# A nanobody against the RGS domain of roco10

The starting design was a 115-residue nanobody that sat across helices and loops of the RGS domain of roco10, a probable inactive serine/threonine-protein kinase from Dictyostelium discoideum. Every structure and binding effect described here was computed, not measured.

Target: MVVLNNKQSTTYKAFYTHMQSEFNEENLMFYEAIKTFKSLPNQTPDDREIIKIQSKKIYQVFIGENAPKEINLPFLLKKELKNKIDFPDGPSVTVFNDTLTFVISSIEDSFHRFKFTVPTTNKNG

Starting design: QLQLVESGGGLVQAGGSMRLSCAASRNIVNLILGWHRQAPGKQRELVAKIRHEYPEYADSVKGRFTISRDNTKNTVYLQMNSLKVEDTAVYYCAARDRSISRFYWGQGTQVTVSS

Here is the predicted structure of the unmutated complex.
Amino acid sequence: MVVLNNKQSTTYKAFYTHMQSEFNEENLMFYEAIKTFKSLPNQTPDDREIIKIQSKKIYQVFIGENAPKEINLPFLLKKELKNKIDFPDGPSVTVFNDTLTFVISSIEDSFHRFKFTVPTTNKNG
Amino acid sequence: QLQLVESGGGLVQAGGSMRLSCAASRNIVNLILGWHRQAPGKQRELVAKIRHEYPEYADSVKGRFTISRDNTKNTVYLQMNSLKVEDTAVYYCAARDRSISRFYWGQGTQVTVSS
């Protein structure tokens, strides 16, 4: 989705507001968090430790049971993620790729509604 | 299907308090619940939402409004304190069903704050 390429655009901000009005902005927040996570350097042992710490933080915020920004994921995917994140050596920066694909689909569904329906207007949808 | 029924609205003087309730027709454990409001001539705006035990509020109501939920009664509440004339609006209960990505609205309850 091209709208996600520029967080500063008027369209991106309007889309974010639309997702907030549907209680769905957590999927977009997760998408942005994973973009940042995938850009982490991974050359040194210190880099790998940061990746481990950040992956656990993302899991706690968005994925774990009763997470404050919990996104909707299949139970088996959550278990697989937790196992990979909890490996002693930590996960790769690609650990969330399957989750990201799923979340992008949810964001696209919201975007289709954004183009035709907004919950803050009085017109028929 | 999910039905949401608001109650508790009415007339209140500025500085006063009011509690809105929203009863859901089924279990709410996996729902994100909240409140929007629409003042005359304005767009509907998010007031508050709650996921599990984590509330979030619009800046205009922080410190004055409290959202809470009672999963055993399938009910979400909005406690509104220190009410202002600007809070006058129709308040709508809303819910997102995470499992099927569906969003539901109540019919609304009028809150009128007189000076």
């Amino acid at each position: 989705m091209v709208v996600l390429n520029n967080k500063q655009s008027t369209t991106y901000k309007a889309f974010y507001t639309h997702m907030q009005s549907e209680f769905n902005e957590e999927n977009l927040m997760f998408y942005e968090a994973i973009k940042t996570f995938k850009s982490l350097p991974n050359q040194t042992p210190d880099d790998r430790e940061i990746i481990k710490i950040q992956s656990k933080k993302i899991y706690q915020v968005f994925i774990g049971e009763n997470a404050p920004k919990e996104i909707n994921l299949p139970f088996l995917l959550k278990k697989e993620l937790k196992n990979k994140i909890d490996f002693p050596d930590g996960p790769s920066v690609t650990v969330f790729n399957d989750t990201l694909t799923f979340v992008i689909s949810s964001i696209e569904d919201s975007f289709h509604r954004f183009k035709f329906t907004v919950p803050t207007t009085n017109k028929n949808g | 299907q999910l039905q949401l029924v608001e109650s508790g609205g009415g007339l209140v003087q500025a500085g006063g308090s009011m509690r809105l309730s929203c009863a859901a027709s089924r279990n709410i454990v996996n729902l994100i619940l909240g409140w929007h409001r629409q003042a005359p001539g304005k767009q509907r705006e998010l007031v508050a939402k709650i996921r599990h035990e984590y509330p979030e509020y619009a800046d205009s109501v922080k410190g004055r409004f409290t959202i809470s939920r009672d999963n055993t009664k399938n009910t979400v509440y909005l406690q509104m304190n220190s009410l202002k004339v600007e809070d006058t609006a129709v308040y709508y209960c809303a819910a997102r069903d995470r499992s099927i990505s569906r969003f539901y609205w109540g019919q609304g309850t009028q809150v009128t704050v007189s000076s």

Numbering runs sequentially along each chain, not by an antibody scheme. Binder Ile32, His36, Leu46, Lys49, Ala94, Arg96 and Phe103 surrounded target Phe23. Binder Lys49 also formed salt bridges with target Glu25 and Glu26, while CDR2 and CDR3 reached the target loop from Asn66 to Asn72. Each candidate was built on, and compared with, the best design so far, the incumbent. All substitutions were in the binder.

1. Tyr54→Asp + Arg96→Gly + Arg98→Leu was predicted to diminish binding sharply. Tyr54 in CDR2 had rested on target Pro68. In CDR3, Arg96 had lain against target Phe23 and Asn24, and Arg98 had paired with target Glu70. The candidate could not be placed reliably, so its new contacts were unknown.

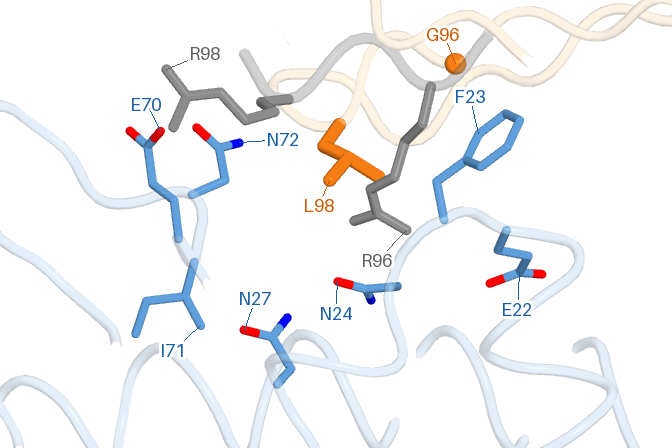
Arg98→Leu and Arg96→Gly, with old side chains in gray, new ones in orange, and target residues including Phe23, Asn24 and Glu70 in blue. Here and below, any dashes link polar atoms that lie close in one sampled model; the text goes by what most predictions agree on, which may be fewer bonds.

2. Tyr54→Trp + Arg96→Ser was expected to give a weaker binder. Trp54 stayed on target Pro68 and added a hydrogen bond to the target's Asn66 backbone. Ser96 still touched target Phe23 but no longer reached Asn24, a loss that may have outweighed the gain.

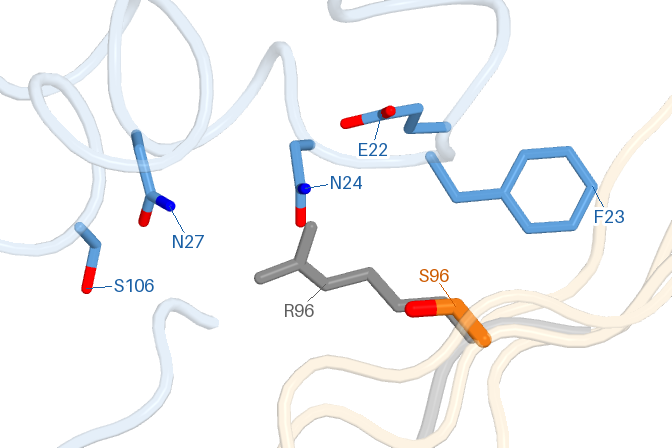
Arg96→Ser beside target Phe23 and Asn24.

3. With Gly34→Trp + Arg98→Val + Phe103→Gln, a much weaker binder was expected. Gly34 in CDR1 had grazed target Phe23, and Phe103 in CDR3 had covered target Glu22 and Phe23. No dependable complex emerged. Tryptophan may have crowded that pocket, and valine could not keep Arg98's salt bridge.

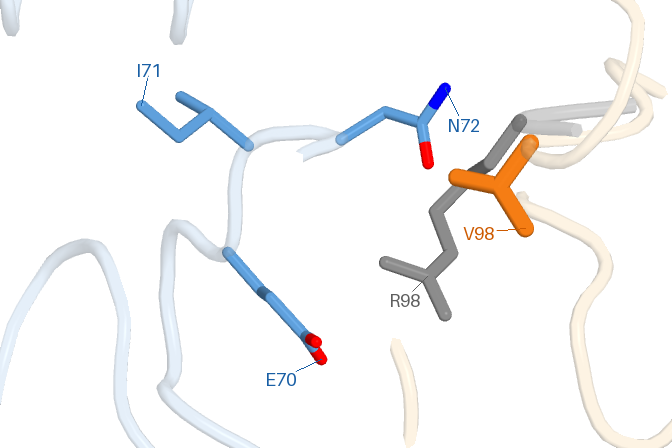
Arg98→Val, overlaid on the earlier pose, near target Glu70, Ile71 and Asn72.

4. Leu33→Met + Arg51→Leu + Tyr54→Phe was predicted to boost binding, and all three were carried forward. In CDR2, Arg51 had made a salt bridge to target Glu26 and a hydrogen bond to the target's Glu70 backbone. Leu51 gave up both and nestled against target Lys69 and Glu70, while binder His52 settled onto that same glutamate. Met33 still only brushed target Phe23, and Phe54 stayed on target Pro68. Charged residues have nonpolar stems, which leucine may have suited, although its contribution was not isolated.

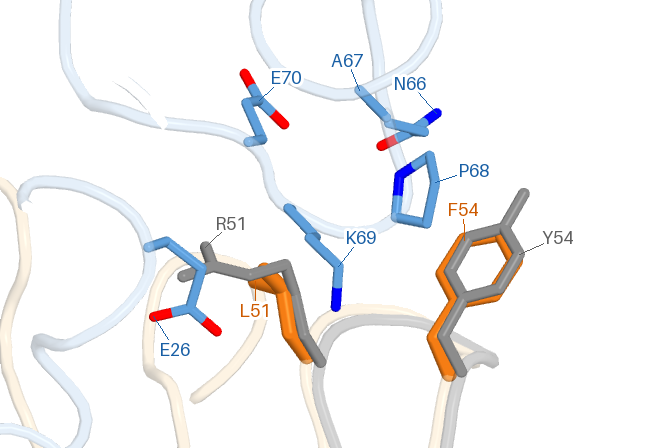
Arg51→Leu and Tyr54→Phe with target Glu26, Pro68, Lys69 and Glu70.

5. Gly34→Val + Phe54→Trp + Phe103→Trp was predicted to diminish binding greatly. All three added bulk, at position 54 against target Pro68 and at the other two beside target Phe23. Crowding was plausible, but the modelled arrangement was too uncertain to show it.

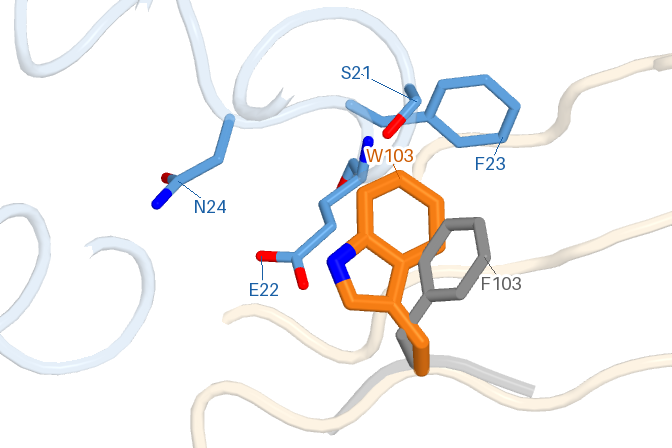
Phe103→Trp, superimposed on the earlier pose, beside target Glu22 and Phe23.

6. The candidate carrying Arg98→Thr + Phe103→Gln was expected to be a far weaker binder. In the incumbent, Arg98 bonded to target Asn72 through its backbone, which threonine could in principle also do. That cast suspicion on losing the ring over target Glu22 and Phe23, though no trustworthy structure was available to confirm it.

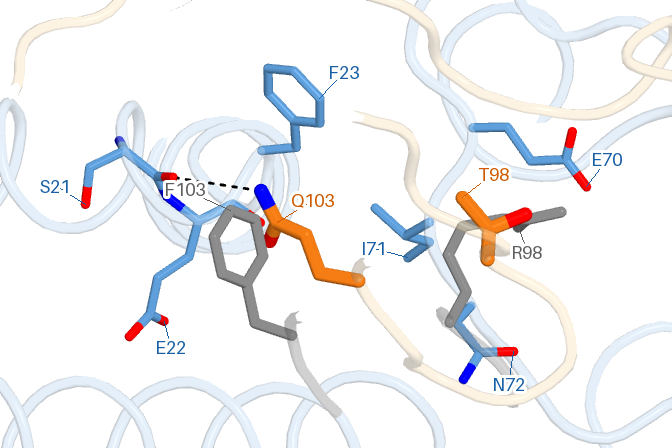
Phe103→Gln and Arg98→Thr with target Glu22, Phe23 and Asn72.

7. His52→Val + Ser101→Thr + Phe103→Ser was predicted to diminish binding severely. His52 in CDR2 had hydrogen-bonded to target Asn66 and Glu70, which a valine side chain cannot do, and serine offered little to cover target Phe23. Ser101 in CDR3 had only skimmed the target. The candidate's position remained unresolved.

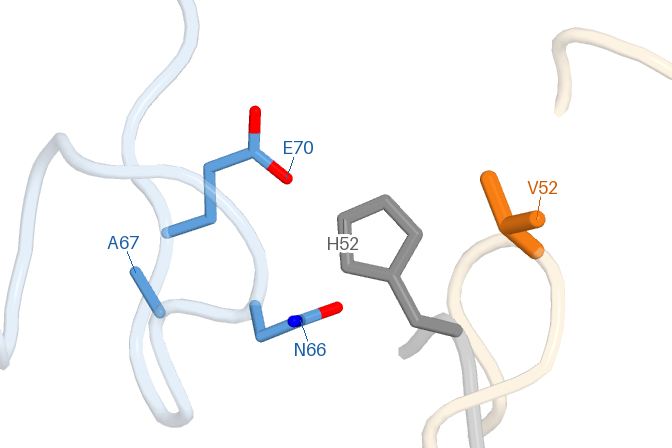
His52→Val near target Asn66, Ala67 and Glu70.

8. For Ile32→Ser + Phe54→Val + Arg96→Glu, the expectation was a much weaker binder. The first two shrank side chains that had met target Phe23 and Pro68, respectively. Reversing the charge at position 96 might have eased repulsion from target Arg113, but Arg96 had also hydrogen-bonded to target Asn24 and the Glu22 backbone. No convincing fit was found.

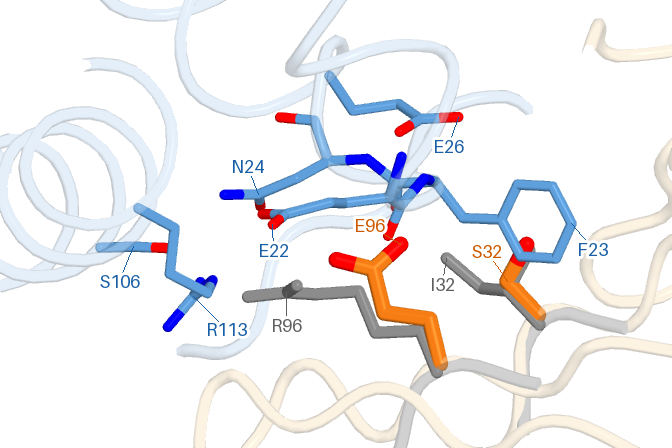
Arg96→Glu and Ile32→Ser, laid onto the earlier pose, with target Phe23, Asn24 and Arg113.

9. Leu51→Val + Ser101→Asn + Phe103→Arg was predicted to diminish binding by a wide margin. The shorter Val51 only grazed the target loop that leucine had leaned on, and Asn101 found no lasting partner. Arg103 bonded to the backbone of target Ser21 but left Phe23. New contacts from binder Leu46 and Arg98 apparently did not make up for the lost packing.

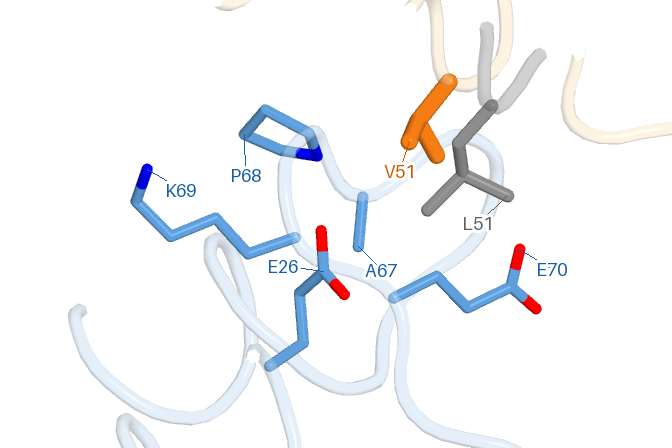
Leu51→Val with target Glu26 and Ala67 through Glu70.

10. Gly34→Leu + Ser101→Tyr was expected to yield a far weaker binder. Both put large side chains where contact had been slight, at position 34 near target Phe23 and at 101 near target Ser106 and Asp109. Either might have been a poor fit, but without a reliable complex the cause stayed open.

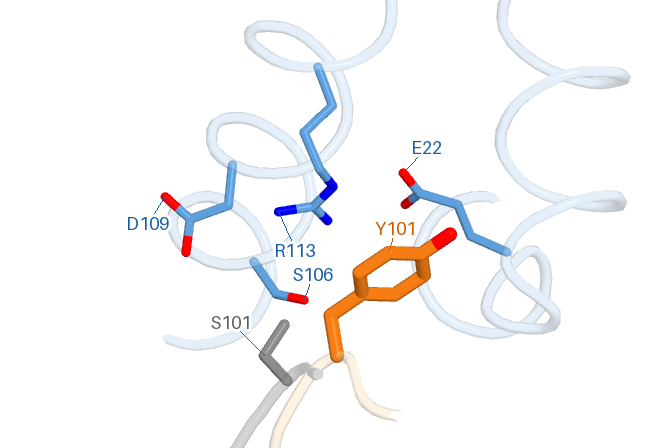
Ser101→Tyr near target Ser106, Asp109 and Arg113.

11. Phe54→Gly + Arg96→Lys + Phe103→Asp was predicted to diminish binding steeply. Lysine preserved the charge at position 96, but the rings facing target Pro68 and Phe23 were gone, and aspartate would have brought negative charge toward target Glu22. These were inferences, since the nanobody's placement was uncertain.

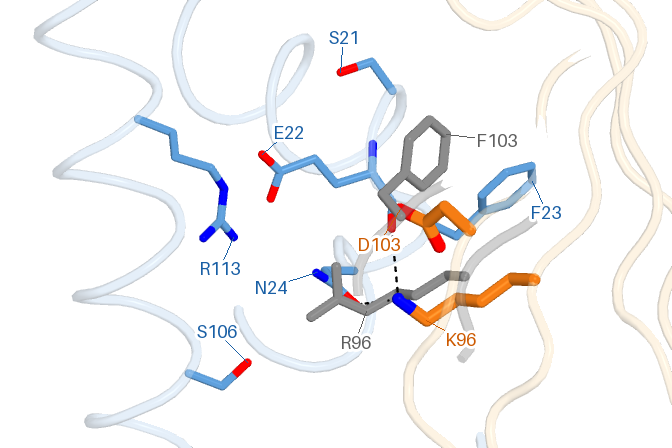
Arg96→Lys and Phe103→Asp beside target Glu22, Phe23 and Asn24.

12. With Arg98→Asn + Ser101→Arg, a stronger binder was expected, and this candidate became the incumbent. Where serine had scarcely reached the target helix, Arg101 lay along its Ser105 and Ser106, hydrogen-bonding to Ser105 and the backbone of target Phe102. Asn98 rested against target Asn72 in place of the earlier backbone bond, and binder Leu51 gained contact with target Glu26. Arginine's reach was a likely contributor, though it was not tested alone.

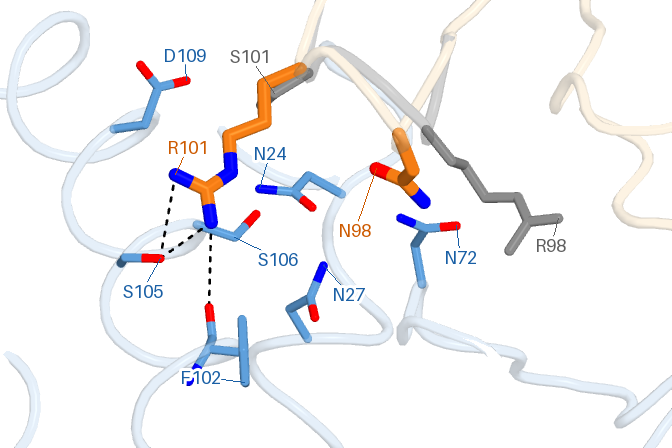
Ser101→Arg and Arg98→Asn with target Asn72, Phe102, Ser105 and Ser106.

13. Leu51→Arg + Arg101→Asn + Arg102→Thr was predicted to diminish binding greatly. Arg51 regained its bond to the backbone of target Glu70 but lacked leucine's contacts with target Glu26 and Lys69. Asn101 offered only a hydrogen bond to target Ser106, without arginine's packing along the helix. Binder position 102, in CDR3, had no steady partner before or after.

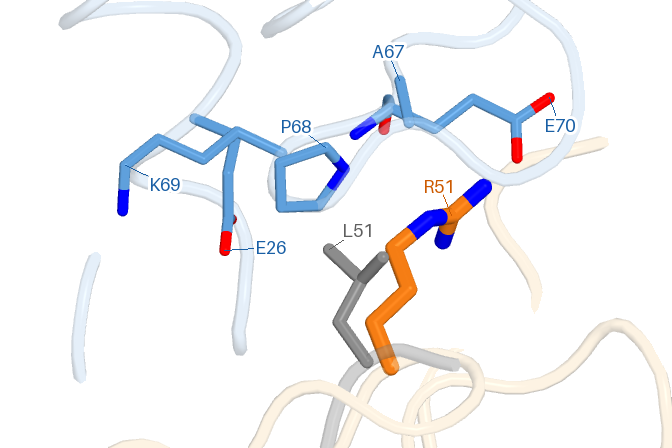
Leu51→Arg near target Glu26, Lys69 and Glu70.

14. Asn30→Thr + Asn98→Gln + Arg102→Thr was predicted to boost binding, and all three were kept. Gln98, longer by a methylene, held on to target Asn72 and added a hydrogen bond to the target's Glu70 backbone. That may have helped, even as binder Arg101 lost its bond to target Phe102. Positions 30, in CDR1, and 102 in the binder made no lasting target contact, so contacts could not explain any part they played.

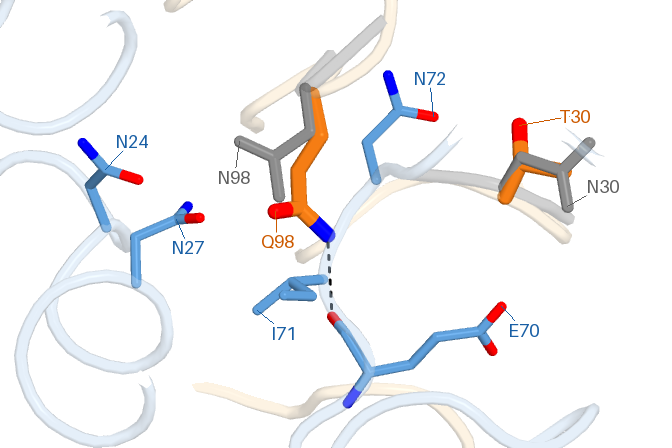
Asn98→Gln and Asn30→Thr, with target residues including Glu70, Ile71 and Asn72.

15. Arg101→Lys + Phe103→Arg was expected to make a much weaker binder. Arg101 had engaged target Ser105 and Asp109, whereas lysine held neither, suggesting that positive charge alone was not enough. Arg103 again exchanged target Phe23 for a bond to the target's Ser21 backbone, and binder His36 lost its packing against that serine.

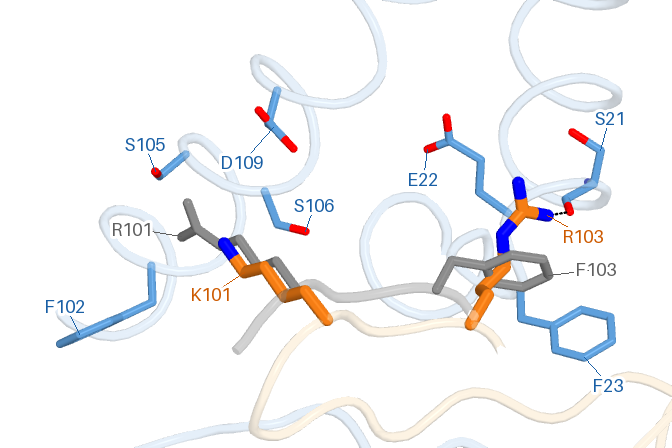
Arg101→Lys and Phe103→Arg with target Ser21, Phe23, Ser105 and Asp109.

16. Leu51→Arg + Phe54→His + Arg101→Asn was predicted to diminish binding sharply. Arg51 restored the salt bridge to target Glu26, and His54 bonded to the backbone of target Asn66 while staying on Pro68. However, Asn101 lost target Ser105, keeping only Asp109, and binder Glu56 came close to the like charge of target Glu26. The added polar contacts may not have repaid those costs and that of shedding water.

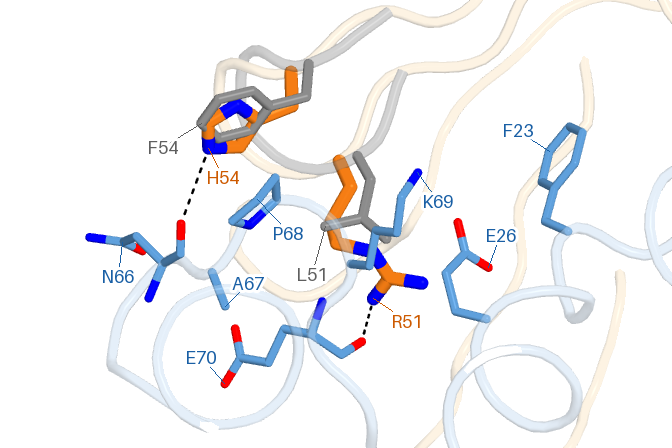
Leu51→Arg and Phe54→His with target Glu26, Asn66, Pro68 and Glu70.

The best design was candidate 14, expected to be a far stronger binder than the start, with a confidently modelled interface. It carried Asn30→Thr + Leu33→Met + Arg51→Leu + Tyr54→Phe + Arg98→Gln + Ser101→Arg + Arg102→Thr.

Final design: QLQLVESGGGLVQAGGSMRLSCAASRNIVTLIMGWHRQAPGKQRELVAKILHEFPEYADSVKGRFTISRDNTKNTVYLQMNSLKVEDTAVYYCAARDQSIRTFYWGQGTQVTVSS

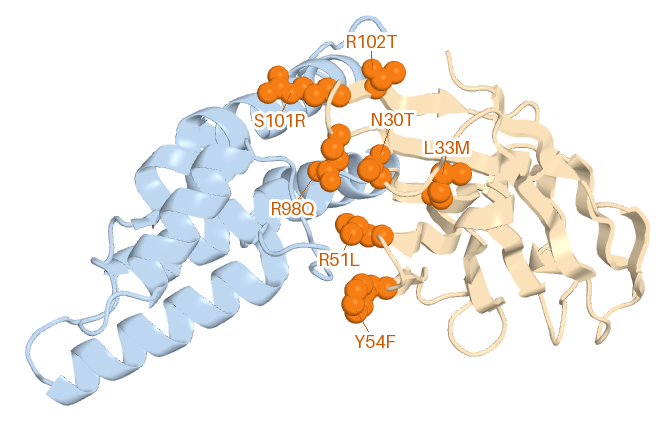
The whole final complex, with the target in pale blue, the binder in pale orange and side chains that differ from the start as orange spheres.

Because substitutions always came in groups, the preferences at single positions were inferred. The predictions favored an intact pocket around target Phe23, lined by binder Ile32, His36, Leu46 and Ala94, with phenylalanine at 103 and arginine at 96. Binder Lys49 and Glu56, never varied, supplied salt bridges nearby. Toward the target loop, the predictions favored nonpolar leucine at binder position 51, hydrogen-bonding histidine at 52, an aromatic ring at 54 and glutamine at 98. At 101 they favored arginine, which reached the helix at target Ser105. They disfavored candidates that enlarged binder Gly34, replaced Arg96 or Phe103, or gave up Leu51 or Arg101, even when new hydrogen bonds or a salt bridge appeared in return.